Q: The target is a tautomerase enzyme, with this sequence: MTVITVNTVQGRLSPDQRRTLAETLTDAVLVPEVGRFSPAARAGFQVHFDERASDMAAIGGRLLADGEQPADAMVIDVMVMDGDWRREVRAEVIERVLAAMAAACGLPEPSPTWWVTFRVVDEGSWGSGRGVLSVLSLLDSGVFTEEKATAIRRAVGA

The starting minibinder is: SSADDEGLRERISLLRNLNDQLQRQGEELLDAADPEERAAIIEEAERNDKEFDRVMNEVLERYFGPSSPARAAVQRALR

The predicted pose of the binder on its target:
Amino acid sequence: MTVITVNTVQGRLSPDQRRTLAETLTDAVLVPEVGRFSPAARAGFQVHFDERASDMAAIGGRLLADGEQPADAMVIDVMVMDGDWRREVRAEVIERVLAAMAAACGLPEPSPTWWVTFRVVDEGSWGSGRGVLSVLSLLDSGVFTEEKATAIRRAVGA
Amino acid sequence: SSADDEGLRERISLLRNLNDQLQRQGEELLDAADPEERAAIIEEAERNDKEFDRVMNEVLERYFGPSSPARAAVQRALR
């Protein structure tokens, strides 16, 4: 289960760019997480586009509205259920998220003012309408490669 | 029987091949920027994923019965 929140200035992303990013950001987290393509696992992903006016965001202590050429500031927050989120896995996801953003924006590389934050929600702290979810229970679903399933059991303390 | 062993081995080999294809397709999808290219990768990967599920369920029903531990054991055998 994952929630990806893309924080931008209003109008920074077109509707077509958001349609592309809904898919590519999902895959950028999903594929490194589960180890393969899994359409069943996509159902566990939400992508939210949080837009704000340029006078409601600042970088370097200055509102984006106050600059003649304001920085292209974006924050992508990746919130995940507990799992094998070792530093190298998080680094791969961050790289893929930034690459997806750059590709959708038609840029050769991501801007240095695009930041990705990565938040892990401990086992037992993610709920739905069906109750508290468990990544250990999800391992029986078969969406993870066995390498990833083994790594998750080790990381979560199974 | 020997025929049952050969049938299981063939299905495990097919599952391994489908899993390998799905891993490669996941990587291809992350590298594809063109929307038409992405759609083509997804379409083929969805077919492979459905086939993987079909064969996995057949293995569980035909060779192991309706047990949850059997799915995990088969998945470990794909390593």

A: All structures and binding outcomes here are computed predictions, not measurements.

Q: The first mutant of the binder combines N19Q in helix 1, A32S in a loop and D49E in helix 2. The start has no reliable pose, so the old contacts are unknown. Should these mutations be avoided?

A: No, predicted binding improves greatly, and this mutant becomes the incumbent. Q19 hydrogen-bonds to target R36. E49 forms a salt bridge with that arginine, rests against target S38 and P39, and hydrogen-bonds to S38 and the A40 backbone. S32 makes no lasting contact. The longer side chains probably reach this patch better, though no mutation is isolated.

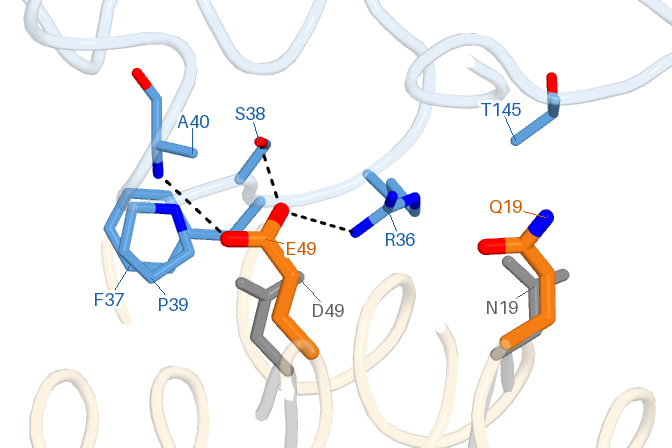
D49E and N19Q near target R36, S38 and P39, with old side chains gray, new ones orange and target residues blue. Each close-up shows one of several predicted models, with close polar atoms joined by dashes; the text counts only contacts that most of the models share.

Q: Next come Q23K and Q75L. Q23 in helix 1 lies against target R36 and T145, while Q75 in helix 3 hydrogen-bonds to the backbone of target G142. Is this mutant better, worse or the same?

A: Better, by prediction, and it takes over as incumbent. K23 keeps the same neighbours, while L75 loses the hydrogen bond and only grazes target G142 and E146. These contacts don't explain the gain.

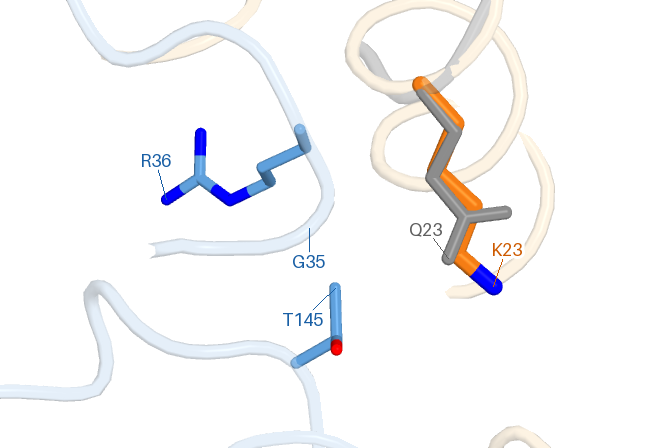
Q23K beside target G35, R36 and T145.

Q: In helix 3, A72 brushes target E146 and L78 has no stable contact. Following A72S and L78I, how does the binder compare with the incumbent?

A: It is predicted to bind better, so both carry forward. S72 skims target E146 and R153, I78 stays uninvolved, and binder R38 loses a salt bridge to target E23. Nothing here clearly accounts for the improvement.

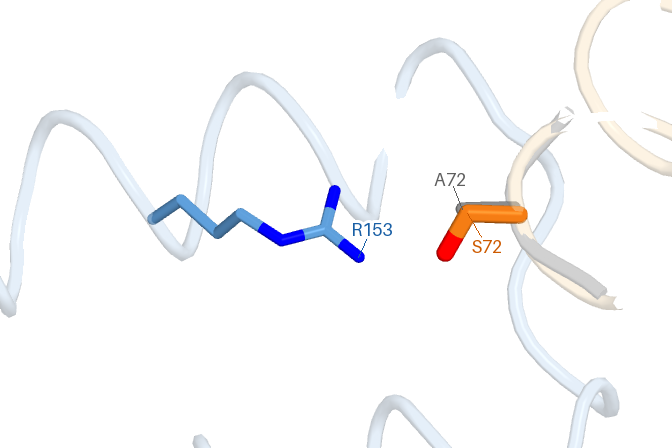
A72S beside target R153.

Q: In helix 1, S2 and L14 lack steady partners, while D31 forms a salt bridge with target R96. Up, down or flat: binding after S2V, L14I and D31A?

A: About flat in the prediction, so the incumbent stays. None of the new residues engages the target, which suggests that this salt bridge is dispensable.

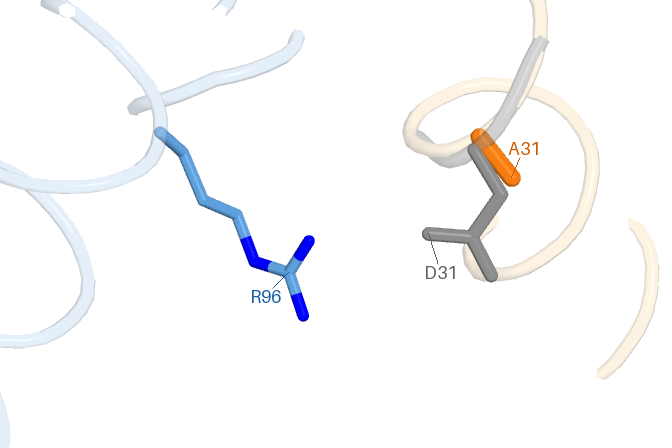
D31A beside target R96.

Q: Consider S2P, E49D and S72A. S2 has no partner, E49 holds target R36 and S38 through A40, and S72 makes only glancing contact. Do they raise, lower or preserve binding?

A: They lower predicted binding sharply. D49 keeps the salt bridge to target R36 and contact with P39, but loses the hydrogen bonds to S38 and A40. P2 has no partner, A72 brushes target E146, and binder K23 gains a salt bridge to target E147. Aspartate, one carbon shorter, may supply the charge without the reach, though the other mutations could contribute.

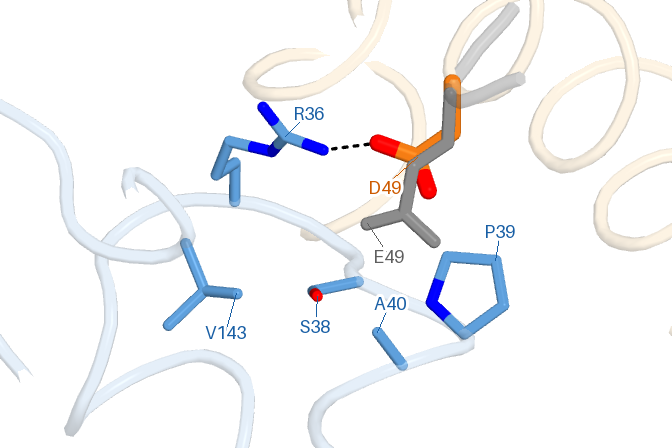
E49D near target R36, S38, P39 and A40.

Q: Q19 hydrogen-bonds to target R36, D31 pairs with target R96, and A77 in helix 3 has no regular contact. How's binding affected by Q19N, D31A and A77L?

A: Very negatively, as modelled. N19 still hydrogen-bonds to target R36, while A31 and L77 hold nothing. Elsewhere, binder E49 loses its salt bridge to target R36, and binder L30 loses target P32. Since D31A is tolerated in an earlier mutant, suspicion falls on the shorter N19 or the bulkier L77.

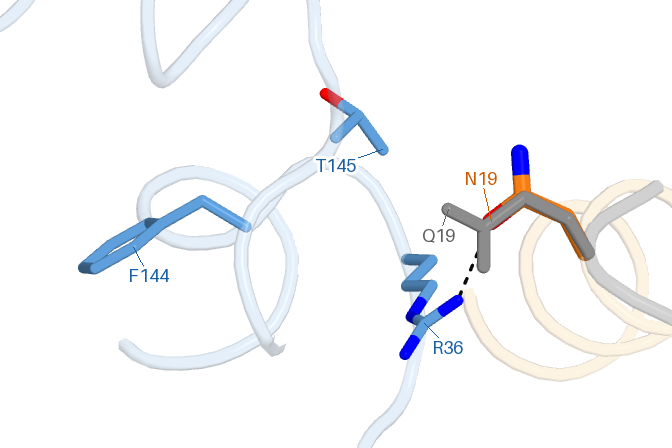
Q19N near target R36, F144 and T145.

Q: R38 in helix 2 lies against target T24 and forms a salt bridge with D27, close to the target's similarly charged R42. R71 in helix 3 touches target S141 and hydrogen-bonds to its backbone. Should R38D with R71T be avoided?

A: Yes, predicted binding drops steeply, leaving no reliable pose. Aspartate may be repelled by target D27, and threonine may fall short of target S141.

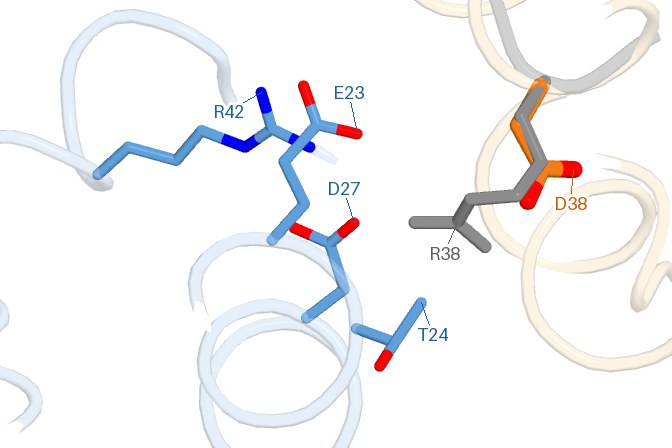
R38D laid onto the earlier pose, near target T24, D27 and R42.

Q: In helix 1, G26 grazes target V31 and F37, and L30 nestles against target D27, V31, P32 and R96. Is the mutant with G26Q and L30P better, worse or the same?

A: Far worse, by prediction, with no dependable placement. Proline probably disrupts the helix while removing leucine's packing, and glutamine may crowd the space that glycine leaves.

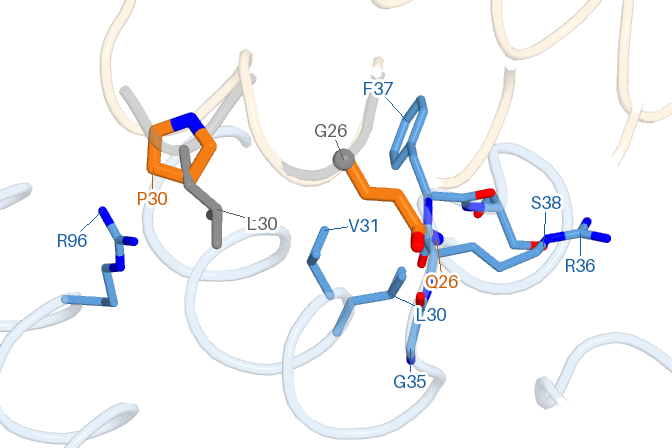
L30P and G26Q laid onto the earlier pose, near target V31, F37 and R96.

Q: E49 bridges to target R36 and hydrogen-bonds to S38 and A40, while L75 skims target G142 and E146. Following E49N and L75A, how does the binder compare?

A: It is expected to bind much worse than the incumbent. N49 hydrogen-bonds to target R36 and touches P39, but the salt bridge and the other hydrogen bonds disappear. A75 settles against target E146, binder R38 regains target E23, and binder E46 meets target F37. Those gains apparently cannot replace glutamate's charge and length.

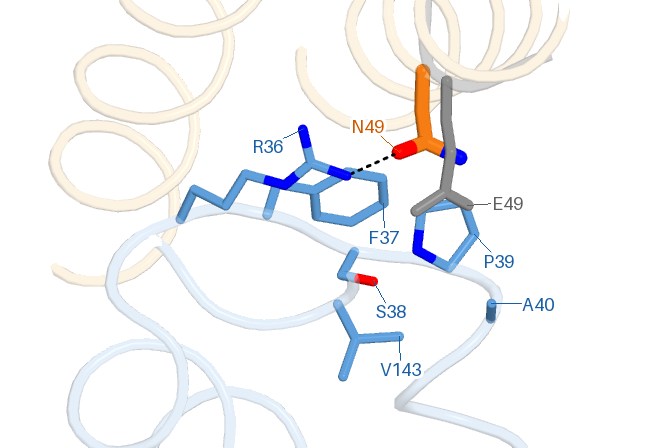
E49N near target R36, S38, P39 and A40.

Q: L22 in helix 1 rests on target R36 and shares a backbone hydrogen bond with target F37. K23 and E49 also contact that arginine. Up, down or flat after L22F, K23L and E49D?

A: Far down in the prediction, and the pose becomes uncertain. Altering so many partners of target R36 plausibly spoils the fit around it. E49D recurs from another poor mutant, but is again not isolated.

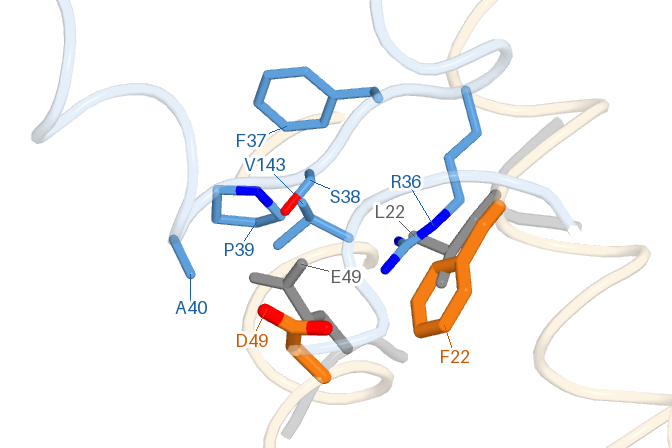
E49D and L22F near target R36, F37 and S38.

Q: Consider A45T and R76S. A45 in helix 2 sits against target F37, and R76 in helix 3 against target E146. Do they raise, lower or preserve binding?

A: They greatly lower computed binding, and no trustworthy pose emerges. Branched threonine may crowd the aromatic ring and suits helices less than alanine, while serine lacks arginine's reach.

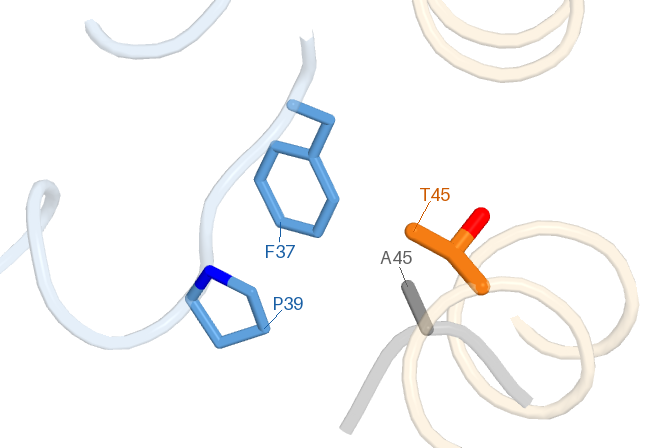
A45T beside target F37 and P39.

Q: Q19 and E49 both make polar contacts with target R36. How's binding affected by Q19Y and E49W?

A: Negatively, by a large predicted margin, with no settled pose. Bulky rings probably fit this polar patch poorly, and tryptophan cannot replace the negative charge.

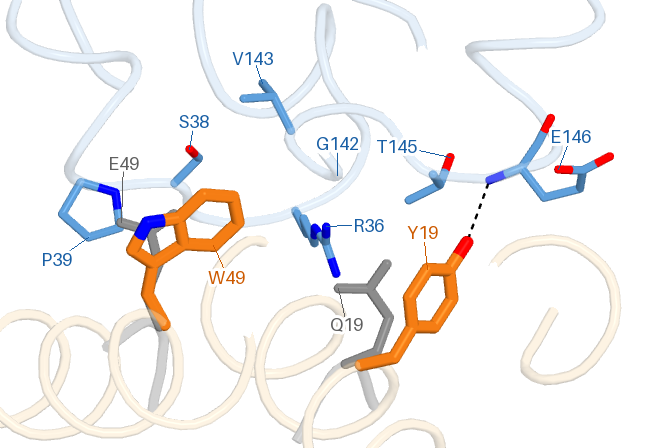
E49W and Q19Y near target R36, S38, P39 and T145.

Q: D31 pairs with target R96, I42 in helix 2 leans on target F37, and E49 pairs with target R36. Should the combination of D31W, I42W and E49I be avoided?

A: Yes, modelled binding falls heavily, and the binder cannot be placed reliably. Isoleucine's side chain offers neither charge nor hydrogen bonds at 49, and either tryptophan may be too large.

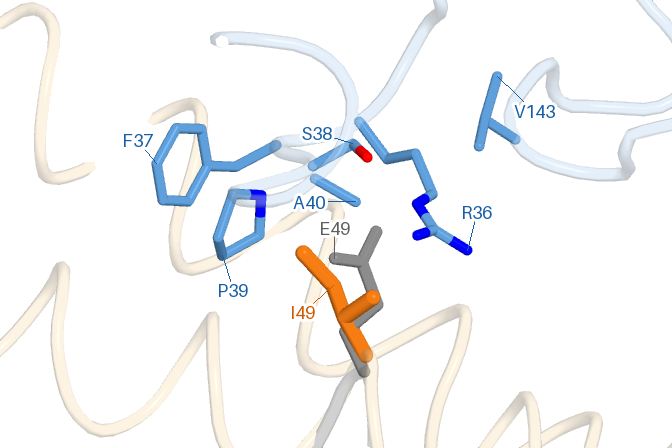
E49I laid onto the earlier pose, near target R36, S38 and A40.

Q: In helix 1, L22 lies along target R36, and L29 against target D27 and F37. Is the mutant with L22N and L29K better, worse or the same?

A: Much worse, as computed, without a clear pose. Both leucines give way to polar residues, which likely weakens packing around target R36 and F37.

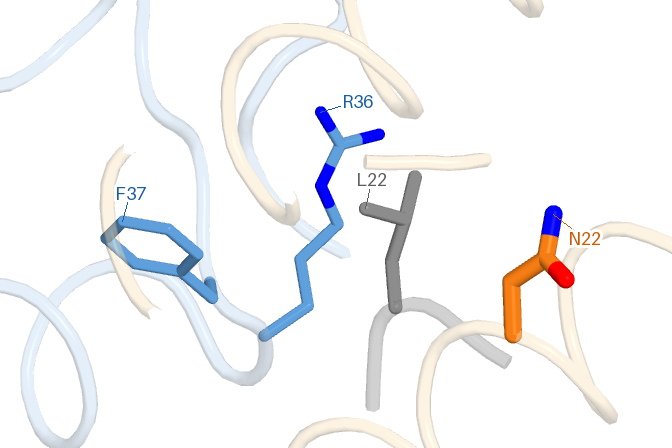
L22N laid onto the earlier pose, beside target R36 and F37.

Q: R38 pairs with target D27, E49 with target R36, and R71 hydrogen-bonds to target S141. Following R38Q, E49Y and R71L, how does the binder compare?

A: It is predicted to bind far worse than the incumbent, and its position is unresolved. Losing charged partners across the interface is a plausible cause, but their shares cannot be separated.

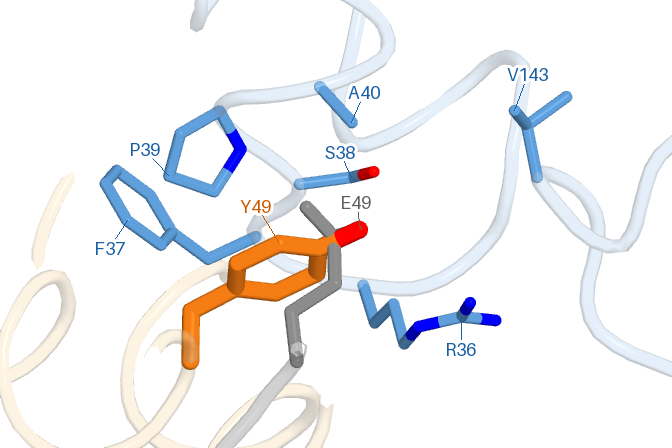
E49Y near target R36, S38, P39 and A40.

Q: L22 and K23 both rest on target R36, and K23 also meets target T145. Up, down or flat after L22V and K23G?

A: Steeply down, by prediction, with no convincing pose. The smaller residues probably cover the arginine less well, and both are poorer helix formers.

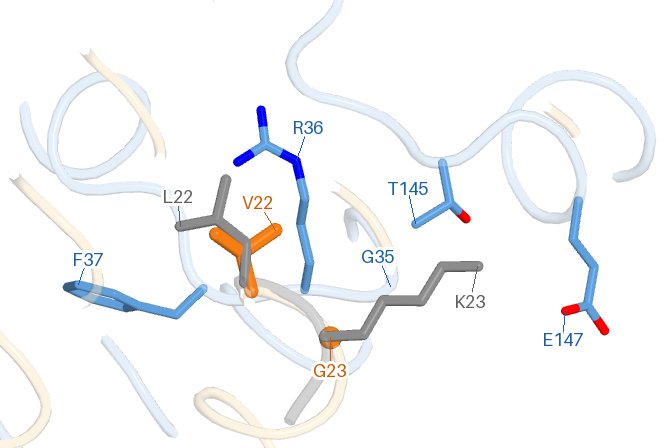
L22V and K23G near target R36, F37 and T145.

Q: Consider R38S and A45E, where R38 contacts target T24 and D27, and A45 faces target F37. Do they raise, lower or preserve binding?

A: They lower expected binding severely, leaving the pose in doubt. Serine cannot keep the salt bridge, and glutamate would likely press a charge against the nonpolar ring.

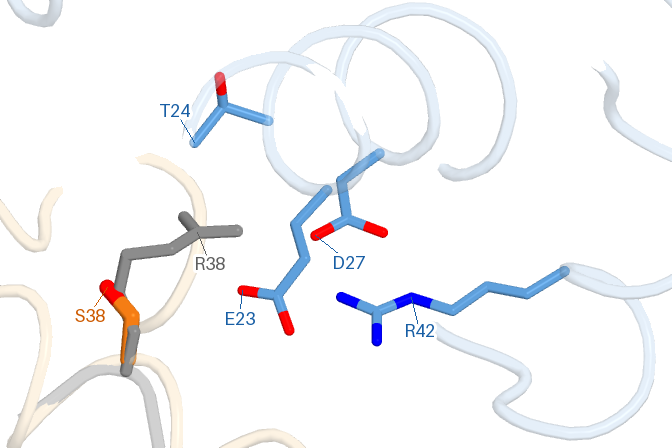
R38S laid onto the earlier pose, near target T24, D27 and R42.

Q: G26 lightly touches target V31 and F37, and L29 sits on target D27 and F37. How's binding affected by G26W and L29Y?

A: Very negatively in the prediction, and the binder adopts a different pose. W26 lies against target D27, A28, F37 and R96. Y29 contacts target T24, D27 and F37, hydrogen-bonding to D27 and the E23 backbone. The large rings may win these contacts by displacing the binder from a better arrangement.

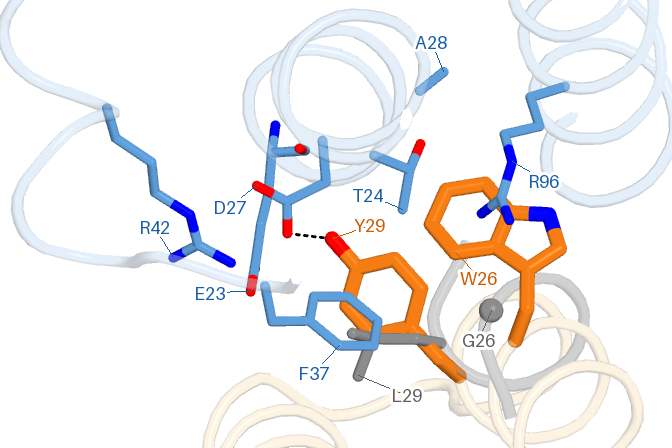
L29Y and G26W near target D27, F37 and R96, with the old binder laid onto the new pose.

Q: Which design is best overall?

A: The third mutant, carrying N19Q, Q23K, A32S, D49E, A72S, Q75L and L78I. It has a confidently modelled interface and is predicted to bind far better than the start.

Its sequence is: SSADDEGLRERISLLRNLQDQLKRQGEELLDSADPEERAAIIEEAERNEKEFDRVMNEVLERYFGPSSPARSAVLRAIR

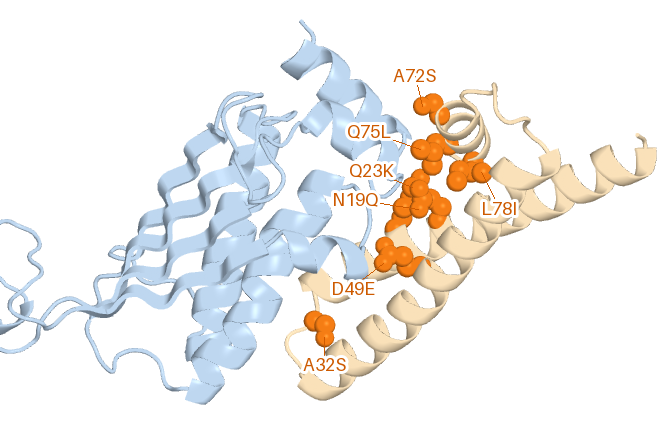
The final complex, with the target pale blue, the binder pale orange and side chains that differ from the start as orange spheres.

Q: What does this target want from a binder?

A: The predictions favor a close fit around the target's R36 to A40 stretch. On the binder, that means glutamate at 49 for charge and reach, glutamine at 19 for hydrogen bonding, and L22 and K23 alongside target R36. Nonpolar L29, I42 and small A45 surround target F37, while binder L30 covers target V31 and P32. Farther out, binder arginines at 38, 71 and 76 meet target D27, S141 and E146, respectively. Binder D31's salt bridge appears optional.

The predictions disfavor shortening or neutralizing E49, putting bulk or charge against target F37, introducing proline or glycine along the contact face of helix 1, and removing those arginines. Because every mutant combines mutations, each preference is an inference, with E49 the most often supported.